The target was the putative tyrosine-protein phosphatase OCA1 from Saccharomycetales.

Target sequence: MNILTTGNKIIPPINFCPVEHRLYRSGQPSPLNFPFLSTLKLKCIVWLSNEDPEDSFLEYCELNNITIQFAAINPDFGEDDNPWDGLNEKSIFSALETLLDKQNYPLLICCGMGRHRTGTVIGCLRRLMNWNLASCSEEYRRFTGSRGGRILVELLIEGFDRNSIEIDEERVPDFIFNSFK

Starting minibinder: SKLRALLQELASQASSPEEMHDLFDENVEEAQRLKKEDGLSAFALFDIFNDAMRELIKYLRENS

Here is the predicted structure of the unmutated complex.
Amino acid sequence: MNILTTGNKIIPPINFCPVEHRLYRSGQPSPLNFPFLSTLKLKCIVWLSNEDPEDSFLEYCELNNITIQFAAINPDFGEDDNPWDGLNEKSIFSALETLLDKQNYPLLICCGMGRHRTGTVIGCLRRLMNWNLASCSEEYRRFTGSRGGRILVELLIEGFDRNSIEIDEERVPDFIFNSFK
Amino acid sequence: SKLRALLQELASQASSPEEMHDLFDENVEEAQRLKKEDGLSAFALFDIFNDAMRELIKYLRENS
Repeated sequence: MNILTTGNKIIPPINFCPVEHRLYRSGQPSPLNFPFLSTLKLKCIVWLSNEDPEDSFLEYCELNNITIQFAAINPDFGEDDNPWDGLNEKSIFSALETLLDKQNYPLLICCGMGRHRTGTVIGCLRRLMNWNLASCSEEYRRFTGSRGGRILVELLIEGFDRNSIEIDEERVPDFIFNSFK
Repeated sequence: SKLRALLQELASQASSPEEMHDLFDENVEEAQRLKKEDGLSAFALFDIFNDAMRELIKYLRENS
């Protein structure tokens, strides 16, 4: 076979990984990553960074009919929201509500580096799925880079009350519905 | 609360947000004890930590 093609490079965002069927996680995409994102046929991106996305990212989403759900900033709370790595309870619940609705899939959840904020929300999702704590913690730490995990995040995932959010079984994606069996 | 006082003290020692996380990790046993003593939730601990971090960031911005 004579292979002289260089092909178009398709480069995933930093820290990219599939989480479940049609659910993905990553750090913040750059324009270099847009051809890769297009292959995912995304319907929604959950944005967990307190910083506004760059104009190129907003334009990309608009042109591709991708809804951006901003979950790290809650306008109803004003100045009390933490601008750094921590999420507040309402931000976590807002992100989870988006993840619990199959109409938002295929879905990418991301923050700056795809480590702690993304890992917190995914960890809480795994608690809703009845994962044991060791598995939740192992998954979180897998994406935290050389500095490792933050104990504050692990404590939040451990303390997440699985009964605190209402589940609509007709709207949840199949991987959530099947975890309840 | 004693938990808030602990976290504010750690923030006063920190020179960066990353160091604040390191200091918390080094003092987690005390933080957990105080949280349990007052019957606080994990989200309450998270909120108190974030309050201390916000003060640290304000201090760093004003003194950089």

All structures and binding outcomes here were computed, not measured.

The first trial swapped L6→F and F46→Y into the binder, making it a stronger predicted binder. Position 6 had no lasting contact with the target before or after. Y46 kept phenylalanine's contacts with the target's L87, L152 and L156, reached G86 and I92, and formed a hydrogen bond to the L87 backbone. That bond probably helped, though the mutations were not tested separately. This design became the template, the best so far and the base for further mutations.

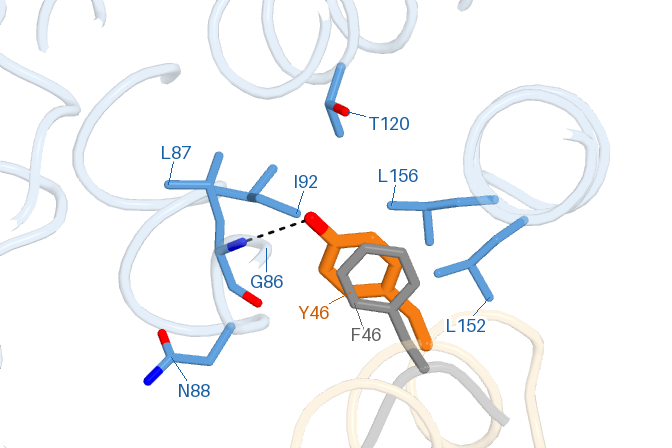
F46→Y, with the old side chain in gray, the new one in orange, and target residues including L87, I92, L152 and L156 in blue. Dashes in these pictures mark polar contacts in a single prediction; the text follows the consensus of the predictions, so the two can differ.

Next came F43→M with N50→M, giving a binder predicted to be tighter than the template. M43 touched the same target residues as phenylalanine: E89, I92, F93, L156 and F160. M50 stayed against the target's G86 but gave up asparagine's hydrogen bond to its backbone. Flexible methionine may have fitted the largely hydrophobic patch around position 43 better, but the contacts did not settle which mutation helped. Both were kept.

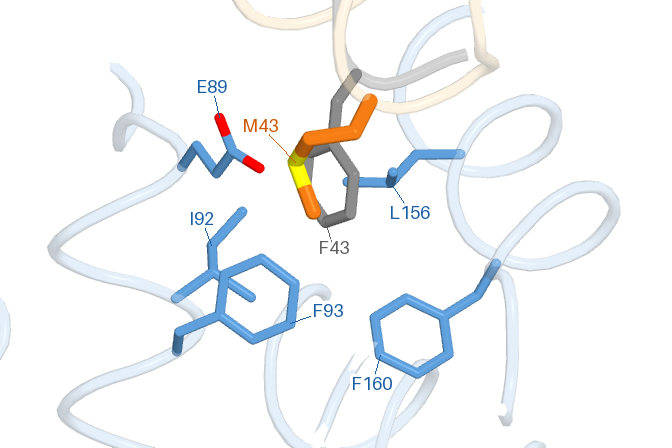
F43→M among the target's E89, I92, F93, L156 and F160.

When the binder carried E18→I, its predicted affinity held about steady. Glutamate had rested against the target's W84 and formed a salt bridge with R147. Isoleucine touched both without the charge pairing, so nonpolar contact may have made up for the lost bridge. The template kept E18.

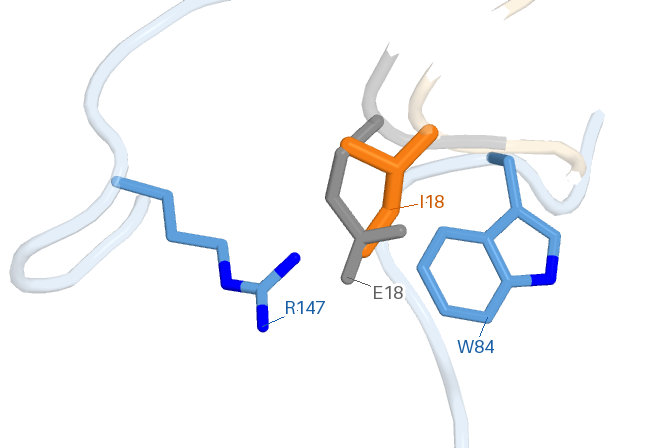
E18→I beside the target's W84 and R147.

The predicted effect of F49→M with M50→Y on binding was strongly detrimental. M49 still met the target's L152, while Y50 left G86 for W84, L87 and N88. The binder's P17 and E18 lost their hold on W84. Tyrosine may have been too bulky beside this target loop, or the ring at 49 may have been missed. Neither mutation was kept.

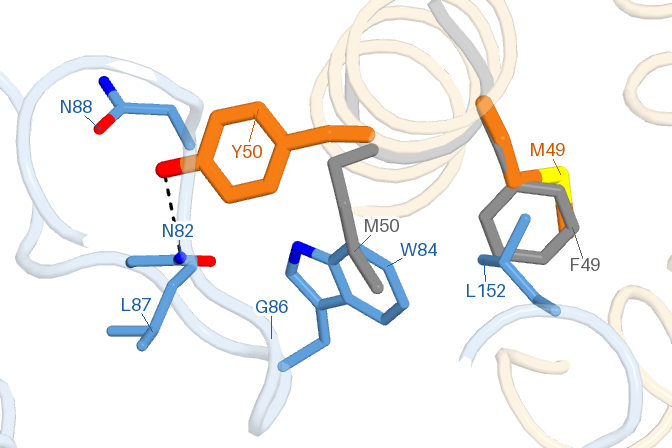
M50→Y and F49→M with the target's W84, G86, L87, N88 and L152.

Once Y46→E was made, the binder was expected to grip far more loosely than the template. Tyrosine had lain among the target's L87, I92, L152 and L156, bonded to the L87 backbone. The variant could not be placed reliably, so its contacts were unknown. Burying a charge among those greasy side chains would probably be costly, and Y46 stayed.

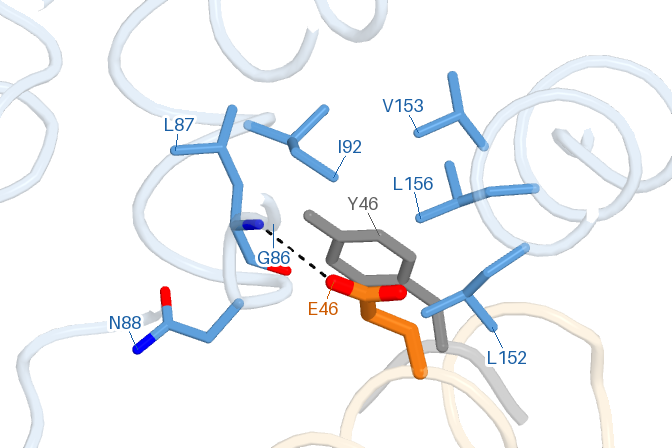
Y46→E with the target's L87, I92, L152 and L156.

In models of the complex, the H21→N variant bound more favorably than the template. Histidine had touched the target's W84 and R150, whereas asparagine touched only W84. Elsewhere, the binder's M53 gained contact with W84, and its R54 with the target's D85. A smaller polar side chain may have let the binder settle against that loop. N21 joined the template.

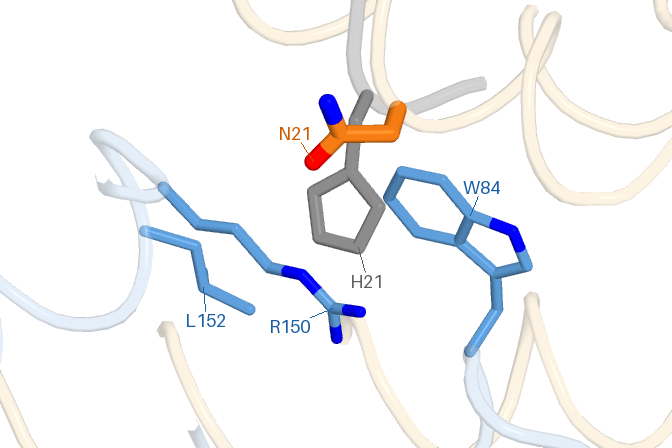
H21→N near the target's W84, R150 and L152.

Swapping in Q32→F and M43→N left a far weaker predicted binder. Q32 had leaned on the target's L155, and M43 had occupied the patch around I92, F93, L156 and F160. No dependable binding arrangement emerged for the variant. Short, polar asparagine seemed a poor match for that hydrophobic patch, although F32 could have shared the blame. Both were dropped.

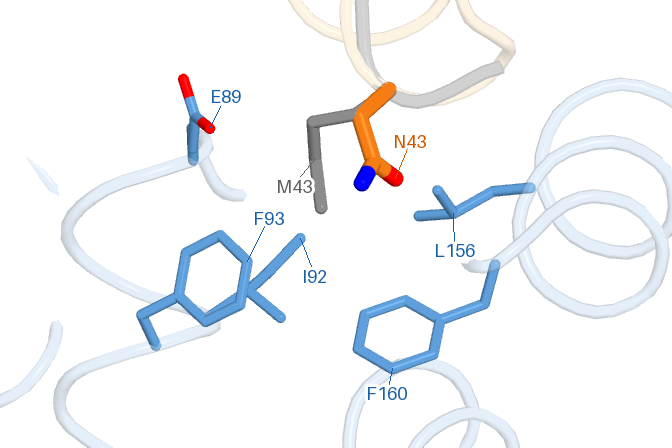
M43→N, overlaid on the template's pose, with the target's E89, I92, F93, L156 and F160.

F49→L was evaluated alone, and the modelled binder was far looser than the template. Phenylalanine had rested on the target's L152; with leucine, the binder's position became uncertain. Since leucine is also hydrophobic, the ring's size or flat shape probably mattered, either against L152 or in bracing the binder's own helices. F49 stayed.

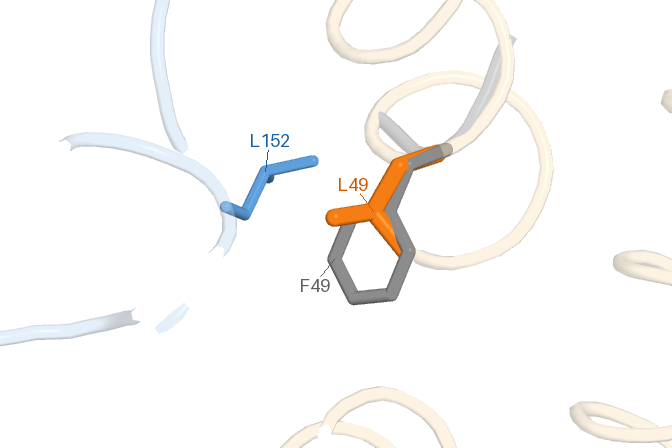
F49→L, overlaid on the template's pose, beside the target's L152.

With A42→I and M43→L in the binder, predicted affinity fell sharply. Alanine had touched only the target's G159, while isoleucine also reached L155 and L156. L43 kept the target's E89 and L156 but lost I92, F93 and F160. The binder shifted, its D22 and D25 forming salt bridges with the target's R150 as its P17 and E18 left W84. Crowding at 42 or poorer reach at 43 may have unseated it, and the template stood.

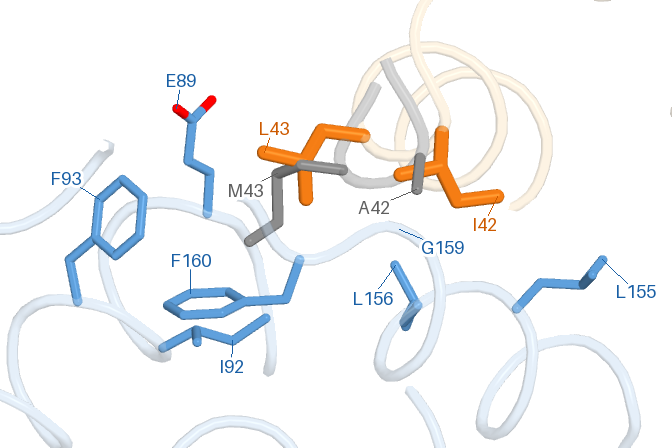
M43→L and A42→I with the target's I92, F93, L155, L156, G159 and F160.

The computed effect of A42→T alone was also highly unfavorable. Position 42 moved from the target's G159 to L155. Farther along the helix, the binder's R54 lost both its contact with the target's I73 and its hydrogen bond to the L87 backbone. Alanine facing glycine lets helices approach closely, and a branched side chain plausibly spoiled that fit. A42 was retained.

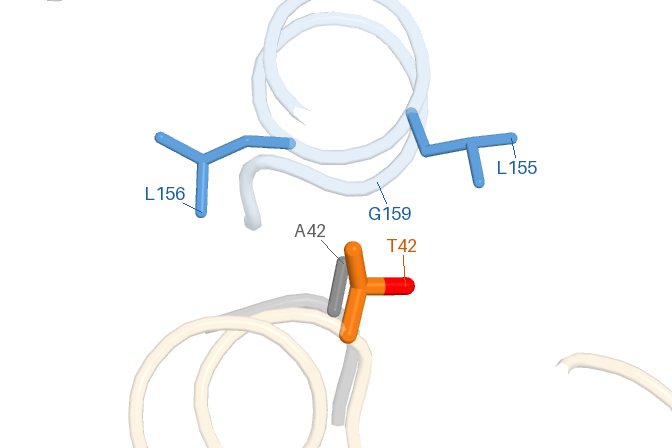
A42→T facing the target's L155, L156 and G159.

Once E18→L and R61→W were made, the predicted grip was far looser than the template's. E18 had engaged the target's W84 and R147, while R61 had no consistent partner. The new complex was too uncertain for contacts to explain the result. Isoleucine's earlier tolerance at 18 cast some suspicion on W61, without clearing leucine. Neither was adopted.

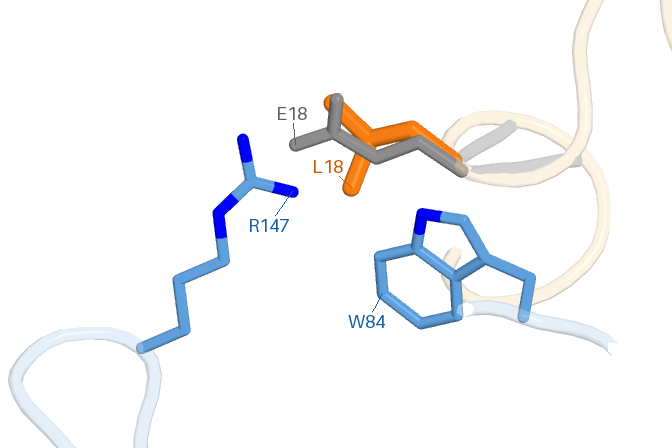
E18→L, overlaid on the template's pose, with the target's W84 and R147.

In the modelled complex, the variant with N21→L and I57→V bound much less favorably than the template. L21 reached beyond the target's W84 to R150 and L152. V57 lost isoleucine's contacts with the target's N82 and D85 and only grazed P83. The binder shifted, again gaining salt bridges to R150, while its Q32 and A42 left the target's L155 and G159. The new charge pairs apparently could not repay the lost fit, and both mutations were discarded.

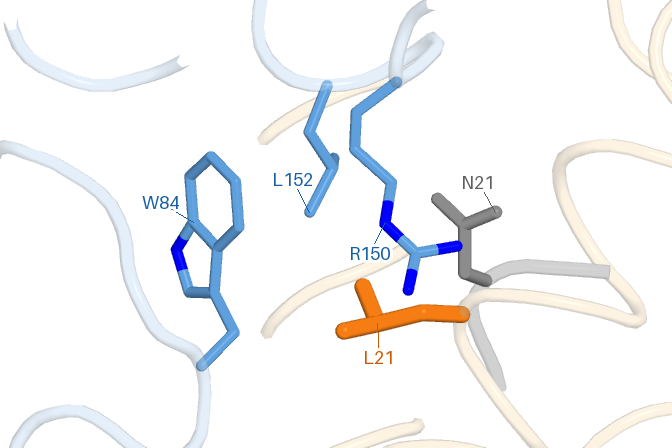
N21→L near the target's W84, R150 and L152.

Swapping in Y46→W produced a much weaker predicted binder. Tryptophan preserved the hydrogen bond to the target's L87 backbone and still met L152 and L156, but traded I92 for V153. The binder's D47 also lost packing against the target's N88 and E89, as did its R54 against I73. The larger ring probably disturbed its neighbors, so the hydrogen bond alone seemed insufficient. Tyrosine remained.

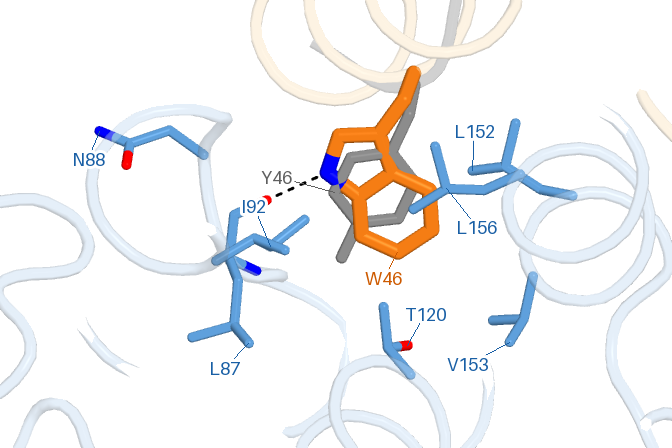
Y46→W among the target's L87, I92, L152, V153 and L156.

E18→W and F49→M were evaluated together, and predicted binding was far looser than the template's. W18 touched the target's P83 in place of W84 and R147, while M49 kept L152 and added W84. The binder's R54 and I57 both lost packing against the target's D85. The result fitted a need for the ring at 49, though W18 may also have hurt. The template was unchanged.

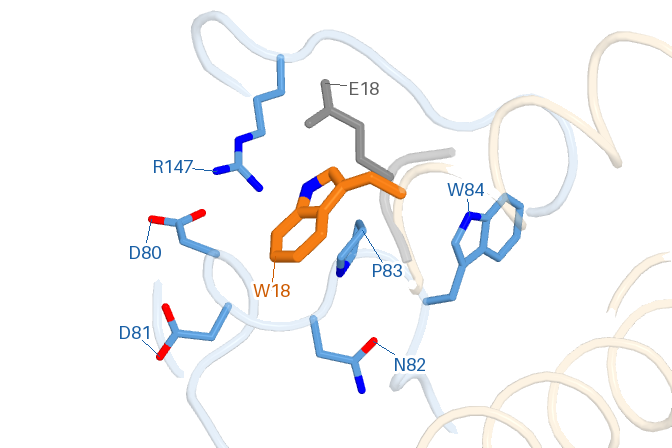
E18→W near the target's P83, W84 and R147.

When the binder carried R54→T, its predicted affinity fell. Arginine had touched the target's I73, formed a salt bridge with D85 and hydrogen-bonded to the L87 backbone. Threonine, short and uncharged, met only F77. A new salt bridge from the binder's R61 to the target's D81 apparently did not compensate, and R54 stayed.

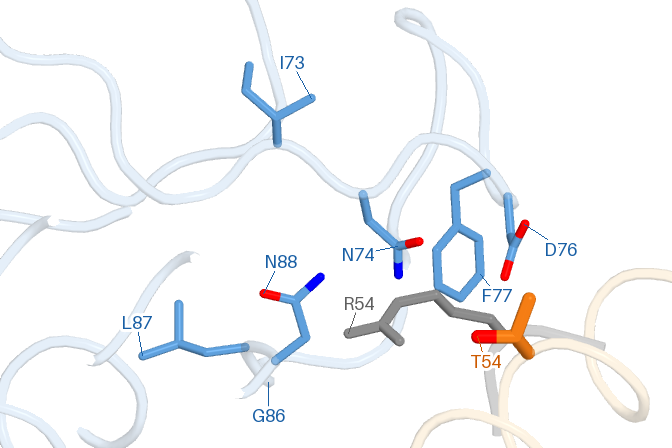
R54→T with the target's I73, F77 and L87.

The best design overall carried L6→F, H21→N, F43→M, F46→Y and N50→M. It had a confidently modelled interface and was predicted to bind far better than the starting design.

Final sequence: SKLRAFLQELASQASSPEEMNDLFDENVEEAQRLKKEDGLSAMALYDIFMDAMRELIKYLRENS

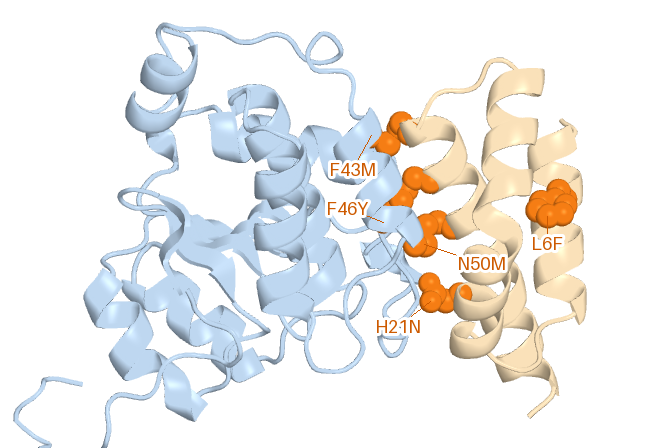
The final complex, with the target in pale blue, the binder in pale orange, and side chains that differ from the start as orange spheres.

For this target, the predictions favored a closely fitted hydrophobic center. That meant methionine at binder position 43 against the target's I92, F93, L156 and F160, phenylalanine at 49 against L152, and tiny alanine at 42 opposite G159. Tyrosine at 46 combined hydrophobic contact with a hydrogen bond to the L87 backbone. Around that center, they favored small, polar asparagine at 21 beside the target's W84 and long, positive arginine at 54 reaching D85. Position 18 accepted glutamate or isoleucine, and methionine served at 50, although M43 and M50 were only introduced together.

The predictions argued against a negative charge or a larger ring at 46, branching at 42, removing the ring at 49 and shortening the side chain at 54. They also disfavored designs that gained salt bridges to the target's R150 while giving up contacts along its W84 loop and the helix bearing L155.